Interviewer: The target is ribonuclease VapC from Gammaproteobacteria.

Target sequence: MAETFLVDASFLVPAIRSSHEFHLPCYTFAEDHRDAKWIIPNLAIFEFQATQSRRNRGDNDSREPYRHIYWENAVPYEVGPELTKKAWELDLFNRFDRLKGADLVYACIAKIENVPLVTRDNDFSRYSKEITIINPVTDSDF

Starting minibinder: MELTDDIESVLFMGFPSDDDDALDTYQALIFERNPDGTVSTYLEVVTLSRAEVRAISEELRRR

Predicted structure:
């Protein structure tokens, strides 16, 4: 049975950047589920770009390696007024009261669409009874 | 779309049909290596079949 996953930037960045310290677990999870439906919010692309811009200005190695990920069923997700309306109707701004900024948005999508959020960010863990959270780095065996 | 040597990865996002040969519209997030070694990321809207997307992805995996 095919699965559906939502991603944030904290997963997407290391999944693609092969020099990232957490690349292997994130890339492996992406490849193991390549036939799943992958929901990629426009917010995640914004956050990806912010990270890329910061690295392009830094003193880091200028030849940042990228590794291709093929997801057969990746879909864009527009973060816009309909999401805000549904979050209000479900009182999600109060239910996710400790999440700020982008994290609040990802949690709302995960709840409204009823899909697991694939993330490296531990800020979601207190809400594991509200949304399903997959962290490929911390959920991996030795 | 034209797959140049400087393109290292493409993330295809769309609503694929069940027919691998049918043309569909994709948002293609393109990662392209600049001469100074940095990476430019940009979005193109492309019309490709799922079979063409697979072929492009196989080529990119070899790089």
């Amino acid at each position: 049975m095919a699965e559906t996953f939502l991603v944030d930037a904290s997963f997407l960045v290391p999944a693609i950047r092969s020099s990232h310290e957490f690349h292997l677990p994130c890339y492996t999870f992406a490849e193991d589920h390549r036939d799943a439906k992958w929901i990629i919010p426009n917010l995640a692309i914004f956050e990806f770009q912010a990270t890329q811009s910061r690295r392009n200005r830094g003193d880091n190695d200028s030849r940042e390696p990228y590794r291709h990920i093929y997801w057969e069923n990746a879909v864009p997700y527009e973060v816009g007024p309909e999401l805000t309306k549904k979050a209000w109707e479900l009182d999600l701004f109060n239910r996710f009261d400790r999440l700020k900024g982008a994290d609040l948005v990802y949690a709302c999508i995960a709840k409204i669409e009823n899909v697991p959020l694939v993330t490296r960010d531990n800020d979601f863990s207190r809400y594991s009874k509200e949304i399903t959270i997959i962290n490929p780095v911390t959920d991996s065996d030795f | 779309m034209e797959l140049t040597d400087d393109i290292e990865s493409v993330l295809f996002m769309g609503f694929p049909s069940d027919d691998d040969d049918a043309l569909d519209t994709y948002q293609a997030l393109i990662f392209e290596r600049n001469p100074d070694g940095t990476v430019s990321t940009y979005l193109e809207v492309v019309t490709l079949s799922r079979a063409e997307v697979r072929a492009i992805s196989e080529e990119l995996r070899r790089r």

Designer: Every structure and effect here is a computed prediction, judged at the binding interface, rather than a measurement.

Interviewer: Take Met13→Leu + Ser57→Tyr. The binder's strand residue Met13 touches the target's Ile40, Ile45, Ala74 and Pro76, and helical Ser57 hydrogen-bonds to its His68. Is this mutant predicted to bind more or less avidly than the starting parent?

Designer: About equally, by prediction, so the parent stays. Leu13 loses the target's Ile45, while Tyr57 trades the His68 bond for one to the Trp71 backbone. Gains and losses may cancel.

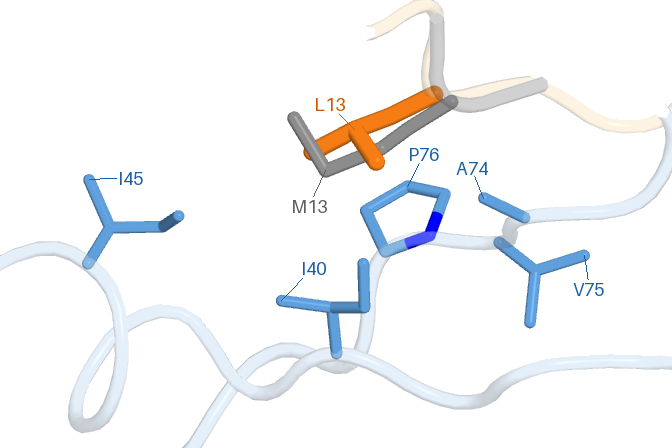
Met13→Leu near target Ile40, Ile45 and Pro76, with the old side chain gray, the new one orange and target residues blue. In every panel, a dashed line is a polar contact in that particular model; the text counts only contacts that most of the models share.

Interviewer: Would Leu11→Met + Asp36→Met + Val39→Leu disrupt predicted binding? Strand residues Leu11 and Val39 touch the target's Ile40 and Trp71, and its Asn56 and Tyr66, respectively. Loop residue Asp36 has no steady partner.

Designer: No, predicted binding looks undisturbed, and the parent stays. Met11 keeps the same partners, Met36 finds none, and Leu39 adds the target's Gln52. The hydrophobic swaps seem to do much the same job.

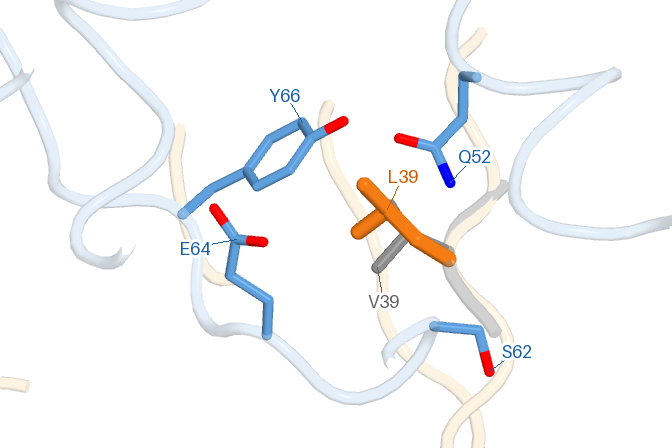
Val39→Leu beside target Gln52 and Tyr66.

Interviewer: Is Leu29→Lys + Arg50→Lys expected to enhance or reduce affinity? Leu29, on the second strand, rests against the target's Ile45, and helical Arg50 hydrogen-bonds to its Asn73.

Designer: It is expected to reduce it greatly, so neither is kept. No reliable binding arrangement emerges. A charge against hydrophobic Ile45 is a plausible cause, though this pair cannot separate the mutations.

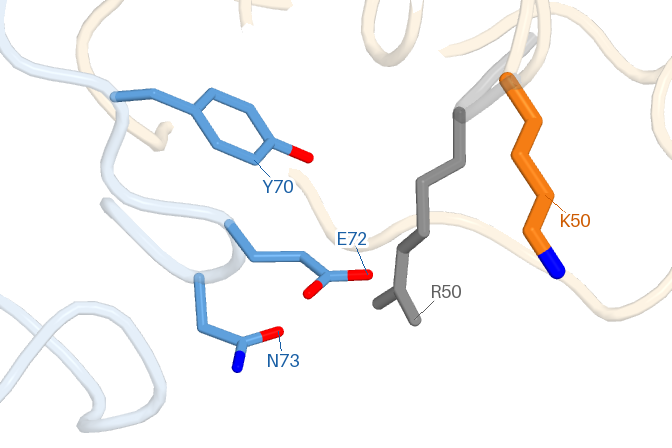
Arg50→Lys, overlaid on the parent's pose, near target Glu72 and Asn73.

Interviewer: Does Gln27→Trp + Val39→Asn retain, exceed or fall short of the parent's computed binding? Gln27, on the second strand, touches the target's Pro76, and Val39's backbone bonds to its Asn56.

Designer: It retains it in the prediction, and the parent stays. Trp27 has no lasting contact, suggesting that touching Pro76 from here matters little. Asn39 keeps the backbone bond, which needs no particular side chain.

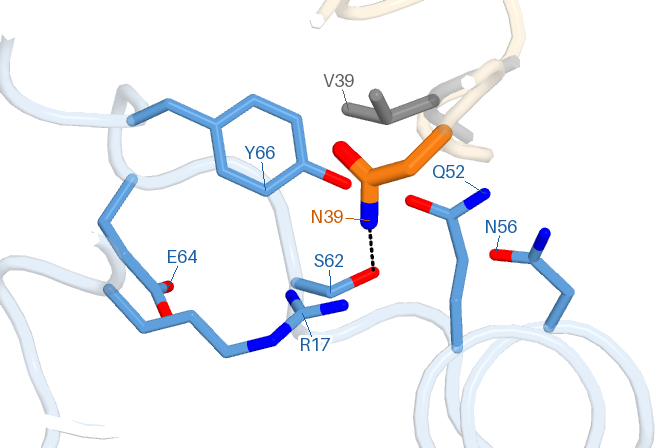
Val39→Asn near target Gln52, Asn56 and Tyr66.

Interviewer: With Ser57→His + Leu60→Phe, would the modelled binder lose grip? Both helix residues lie against the target's His68, and Ser57 also touches its Tyr70.

Designer: No, its predicted grip tightens, and this becomes the parent. His57 keeps the hydrogen bond to His68 and adds one to the target's Trp71 backbone, while Phe60 meets His68. Rings probably suit this aromatic loop, though the credit belongs to the pair.

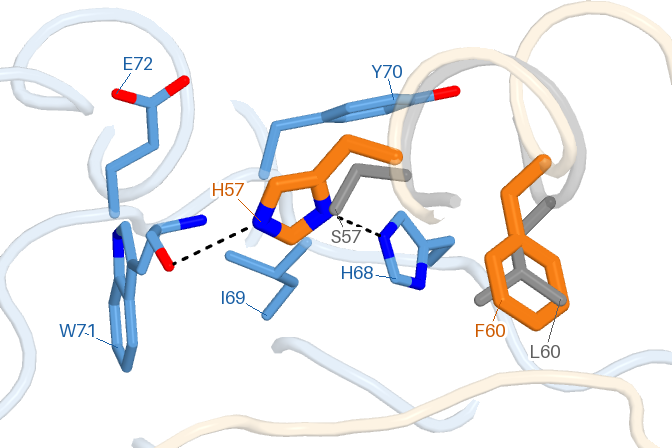
Ser57→His + Leu60→Phe by target His68, Tyr70 and Trp71.

Interviewer: Is Phe31→Tyr + Arg54→Ala + Phe60→Ser predicted to be a more or less avid binder? Strand residue Phe31 touches the target's Ile16, Phe48 and Tyr66, helical Arg54 forms a salt bridge with its Glu72, and Phe60 covers its His68.

Designer: Far less avid, by prediction, with no dependable placement on the target, so it is dropped. It puts a hydroxyl in a hydrophobic patch, removes a charge pair and strips away a ring. Any of these could be costly.

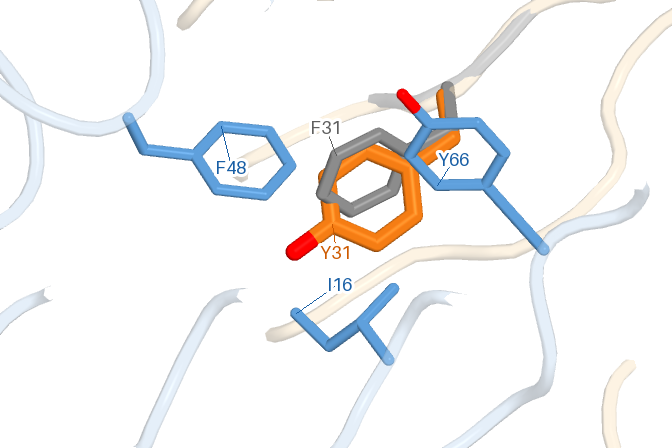
Phe31→Tyr among target Ile16, Phe48 and Tyr66.

Interviewer: Would Ser9→Thr + Val39→Phe be expected to disrupt binding? Ser9, on the first strand, hydrogen-bonds to the target's His68. Val39 touches its Tyr66 and makes backbone bonds to its Gln52 and Asn56.

Designer: No, modelled binding is about unchanged, and the parent stays. Thr9 keeps its bond and adds the target's Tyr66. Phe39 reaches Pro65 but loses the backbone bonds, perhaps cancelling any gain.

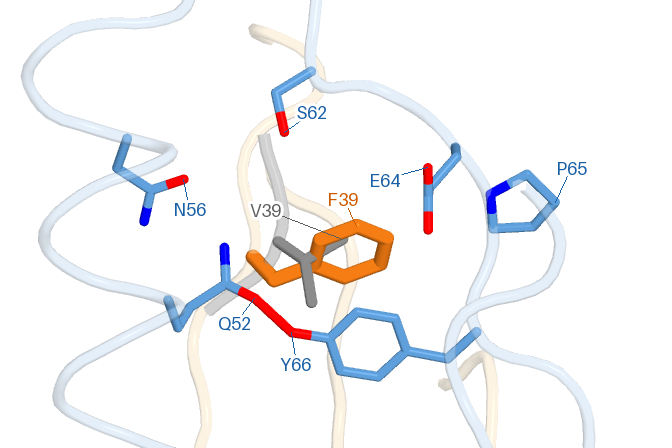
Val39→Phe near target Asn56, Pro65 and Tyr66.

Interviewer: What is expected of Ser9→Thr + Phe31→Ile + Val39→Phe? That is the same pair, plus a change to the ring lying against the target's Ile16, Phe48 and Tyr66.

Designer: It is expected to enhance affinity, and all three enter the parent. Ile31 keeps the target's Phe48 and Tyr66, Thr9 now reaches Ile16, and Phe39 meets Arg63 and Tyr66 with its Asn56 backbone bond in place. Ile31 makes the difference from the previous mutant, possibly by leaving room for the other two.

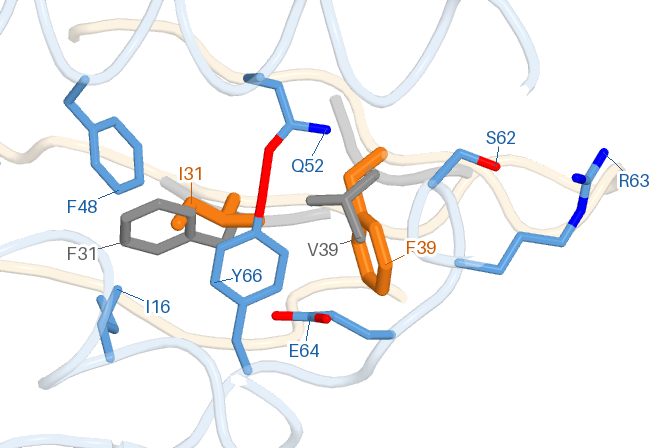
Val39→Phe + Phe31→Ile around target Phe48, Arg63 and Tyr66.

Interviewer: How does Glu8→Arg + Phe15→Leu + Phe39→Ile compare with that parent? Strand residue Glu8 bonds to the target's Tyr66 backbone, loop residue Phe15 covers its Val75 and Pro76, and Phe39 touches its Arg63 and Tyr66.

Designer: Its predicted binding falls short, so it is set aside. Arg8 loses the hydrogen bond, Leu15 loses Pro76, and Ile39 loses Arg63. The smaller hydrophobic residues probably cover less surface, but the blame cannot be divided.

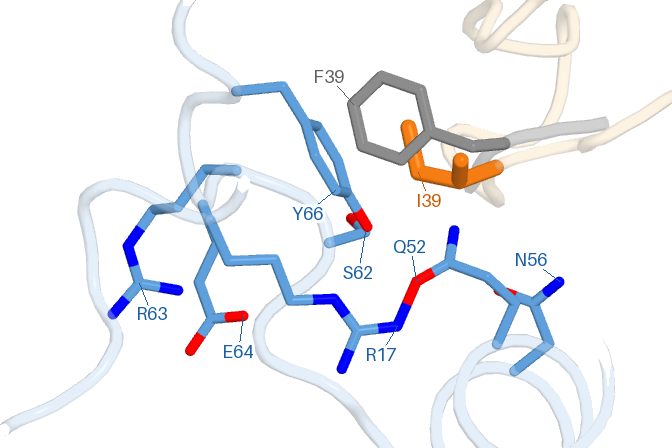
Phe39→Ile near target Asn56, Arg63 and Tyr66.

Interviewer: Would Ile31→Ser + Arg54→Leu loosen the modelled grip? Ile31 sits against the target's Phe48 and Tyr66, and Arg54 pairs with its Glu72.

Designer: Yes, the predicted grip loosens greatly, and the parent stays. Ser31 only grazes Tyr66, and Leu54 touches the target's Tyr70 but cannot form a salt bridge. Lost hydrophobic filling and lost charge pairing may both contribute.

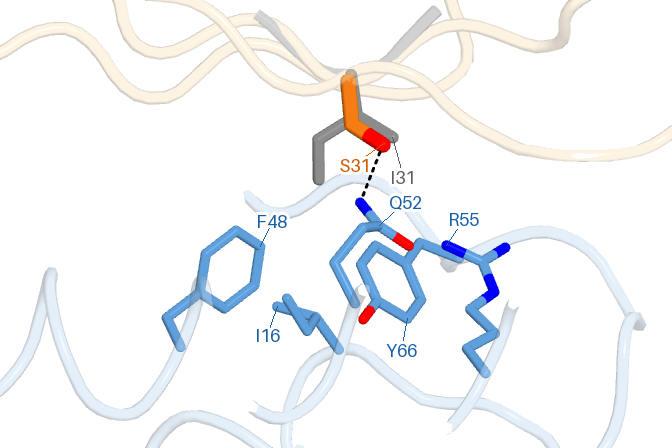
Ile31→Ser near target Phe48 and Tyr66.

Interviewer: Is Val10→Met + Phe12→Ile + His57→Arg predicted to bind more or less avidly? On the first strand, Val10 brushes the target's His68, and Phe12 its Trp71 and Ala74. His57 bonds to its His68 and Trp71.

Designer: Much less avidly, the prediction says, so none is kept. Met10 gains a backbone bond to His68, and Ile12 just skims Ala74. Arg57 bonds to the target's Trp71 and Glu72 backbone but no longer to His68, and the binder's Arg50 loses its links to Glu72 and Asn73. The longer side chain may unsettle this region.

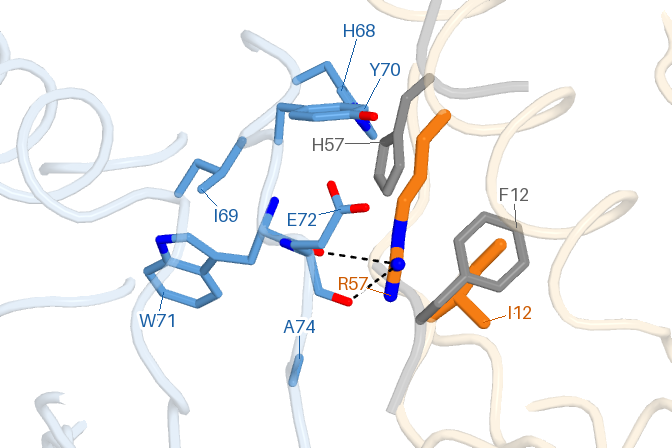
His57→Arg + Phe12→Ile near target His68, Trp71, Glu72 and Ala74.

Interviewer: Would Asp20→Pro + Asp24→Asn disrupt computed binding? Asp20 is in a loop and Asp24 on the second strand, and neither has a steady target partner.

Designer: No, it enhances predicted binding and becomes the parent. Neither new residue engages the target. Elsewhere, His57 gains contact with the target's Glu72 while Arg50 loses its salt bridge there, so contacts hardly explain it. A stiffer loop or less crowded negative charge might help.

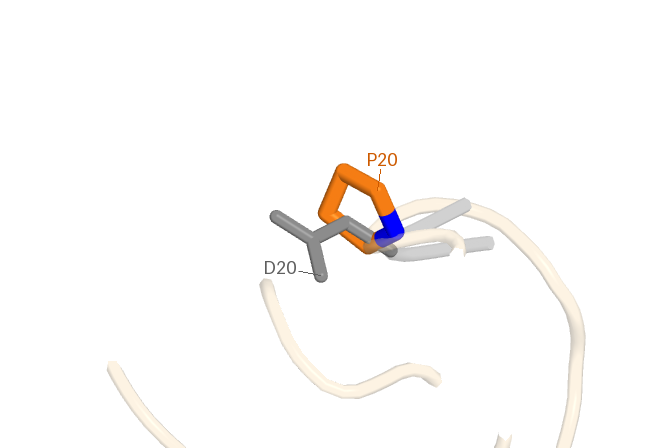
Asp20→Pro, with no target residue near enough to draw.

Interviewer: Is Thr9→Ile + Phe39→Trp expected to enhance or reduce affinity? Thr9 bonds to the target's His68 and touches its Ile16 and Tyr66, while Phe39 lies against its Arg63 and Tyr66.

Designer: A large reduction is expected, so both are dropped. Ile9 has only a backbone bond to His68, Trp39 loses Arg63, and the binder's Glu8 lets go of Tyr66. The missing hydroxyl or the bulkier ring may shift the strands.

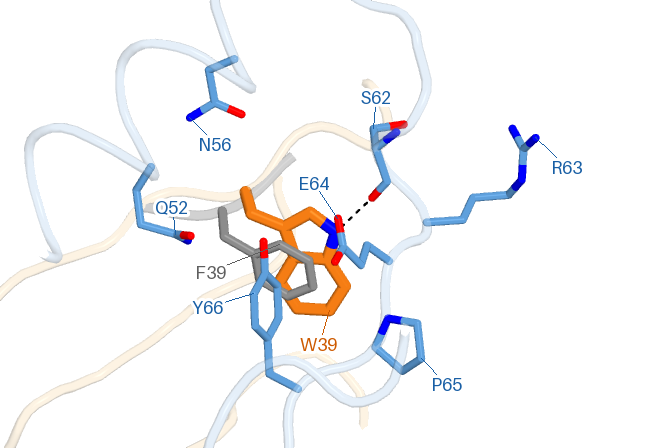
Phe39→Trp near target Asn56, Arg63 and Tyr66.

Interviewer: Does Gln27→Tyr + Phe60→Asn retain, exceed or fall short of the parent's predicted binding? The old residues touch the target's Pro76 and His68, respectively.

Designer: It falls far short in the prediction, and the parent stays. Both partners are still touched, though the binder's Thr9 loses Tyr66 and His57 loses Glu72. Since tryptophan was tolerated at 27, I suspect small, polar Asn60 replaces the ring poorly.

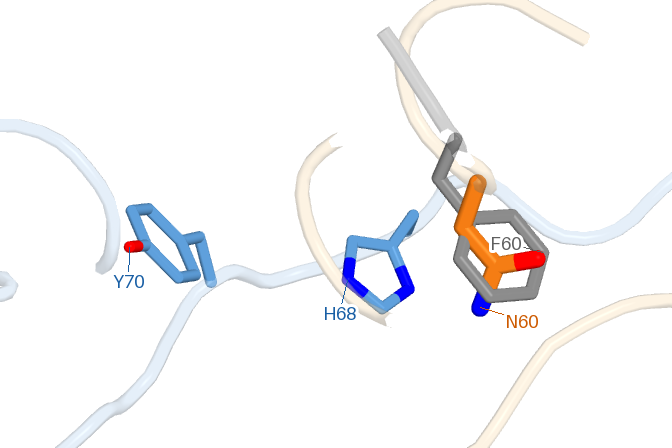
Phe60→Asn beside target His68 and Tyr70.

Interviewer: With Glu8→Pro + Arg54→Lys, would the binder be expected to lose grip? Glu8 touches the target's Tyr66 and bonds to its backbone, and Arg54 pairs with its Glu72.

Designer: Yes, the modelled grip is far looser, and neither is kept. Pro8 loses contact, neighboring Thr9 loses its His68 bond, and Lys54 scarcely reaches Glu72. Proline may distort the strand, and positive charge alone may not replace arginine's reach.

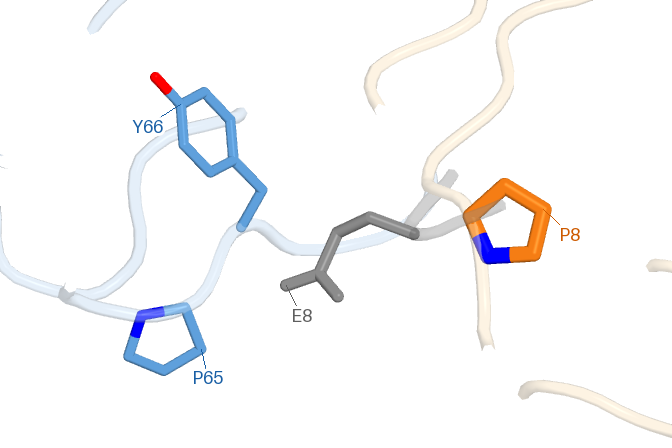
Glu8→Pro near target Pro65 and Tyr66.

Interviewer: Is Pro16→Met + Arg50→Lys predicted to be more or less avid? Loop residue Pro16 grazes the target's Glu72 and Asn73, and Arg50 bonds to that Asn73.

Designer: It is predicted to be equally avid, so the parent stays. Met16 settles against Asn73 while Lys50 nearly leaves it. Unless Met16 compensates, Arg50's bond looks dispensable, which points to Leu29→Lys as the likelier problem earlier.

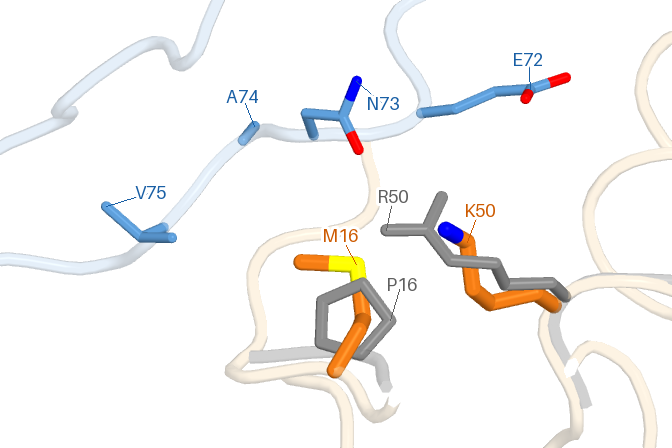
Pro16→Met + Arg50→Lys near target Glu72 and Asn73.

Interviewer: Would Glu8→Tyr + Met13→Phe disrupt modelled binding? Glu8 holds the target's Tyr66, and Met13 touches its Ile40, Ile45 and Pro76.

Designer: No, computed binding looks undisturbed, and the parent stays. Phe13 adds the target's Ala74 and Val75, while Tyr8 moves to Pro65 and Thr9 bonds to the Arg67 backbone instead of His68. Wider hydrophobic coverage may offset the lost Tyr66 contacts.

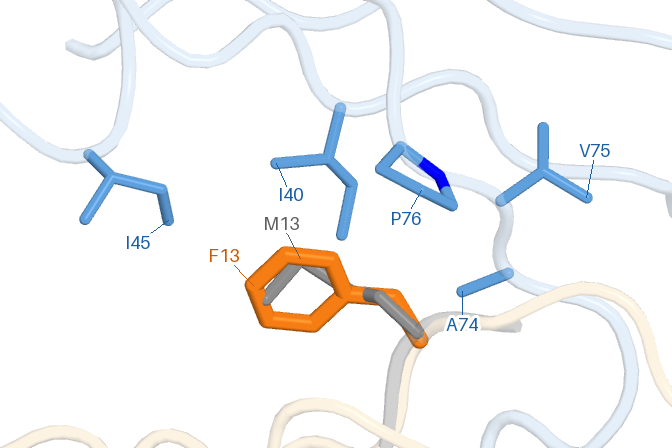
Met13→Phe among target Ile40, Ile45, Val75 and Pro76.

Interviewer: Is Phe60→Tyr + Arg61→Asn expected to enhance or reduce affinity? Phe60 meets the target's His68, and helical Arg61 touches its Tyr70 while lying near its like-charged Arg34.

Designer: It is expected to reduce it, so both are left behind. Tyr60 and Asn61 keep His68 and Tyr70, and the like-charge pairing disappears, so contacts don't explain the loss. The added hydroxyl or the shorter side chain at 61 may fit less well.

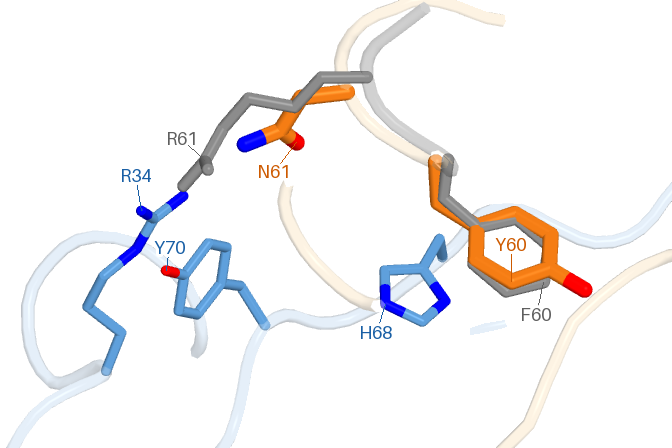
Arg61→Asn + Phe60→Tyr near target Arg34, His68 and Tyr70.

Interviewer: How does Met13→Phe + Phe15→Arg + Phe60→Leu compare with the parent? Met13 touches the target's Ile40, Ile45 and Pro76, Phe15 its Val75 and Pro76, and Phe60 its His68.

Designer: Its predicted binding falls short, and the parent stays. Phe13 and Leu60 keep their partners, Arg15 trades packing against Pro76 for a bond to its backbone, and the binder's Leu11 loses Ile40 and Trp71. Phe13 was tolerated before, so losing the rings at 15 and 60 seems the likelier cause.

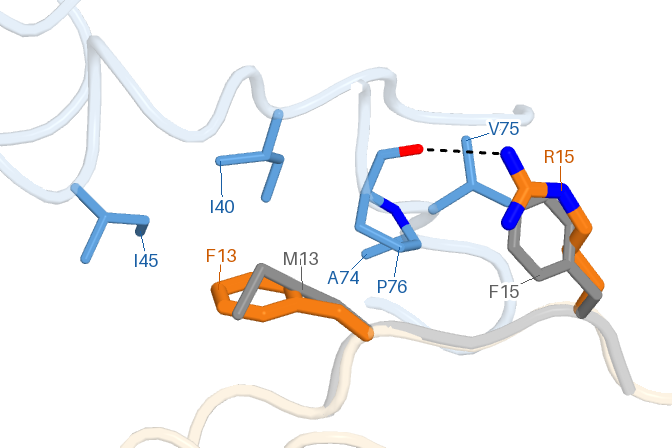
Met13→Phe + Phe15→Arg near target Ile40, Val75 and Pro76.

Interviewer: Which design is best overall?

Designer: The one carrying Ser9→Thr + Asp20→Pro + Asp24→Asn + Phe31→Ile + Val39→Phe + Ser57→His + Leu60→Phe. It is predicted to bind far better than the start, with a confidently modelled interface.

Final sequence: MELTDDIETVLFMGFPSDDPDALNTYQALIIERNPDGTFSTYLEVVTLSRAEVRAIHEEFRRR

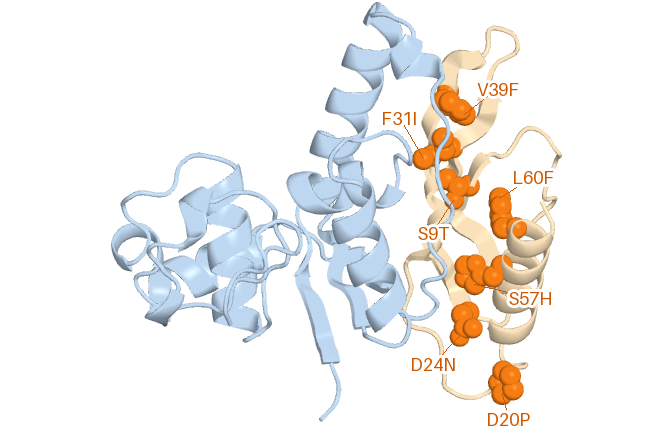
The final complex, with the target pale blue, the binder pale orange and side chains changed from the start as orange spheres.

Interviewer: What does this target want from a binder?

Designer: The predictions favor hydrophobic strand residues at binder positions 11, 13 and 29, with Phe15 alongside, covering the target's Ile40, Ile45, Trp71, Val75 and Pro76. Around the target's Tyr66, they favor Thr9, Ile31 and Phe39 together: a small hydrogen-bonding residue, a compact hydrophobic one and a ring.

From the binder's helix, they favor His57 and Phe60 against the target's loop from His68 to Trp71, and Arg54 paired with its Glu72. Every mutant replacing Arg54 or Phe60 fares worse, though always alongside other mutations. Away from the interface, they favor Pro20 with Asn24, while positions 27 and 50 seem more forgiving.

With the same caution about combined mutations, they argue against proline at 8, charge at 15 or 29, small polar residues at 31 or 60, and Ile9 paired with Trp39.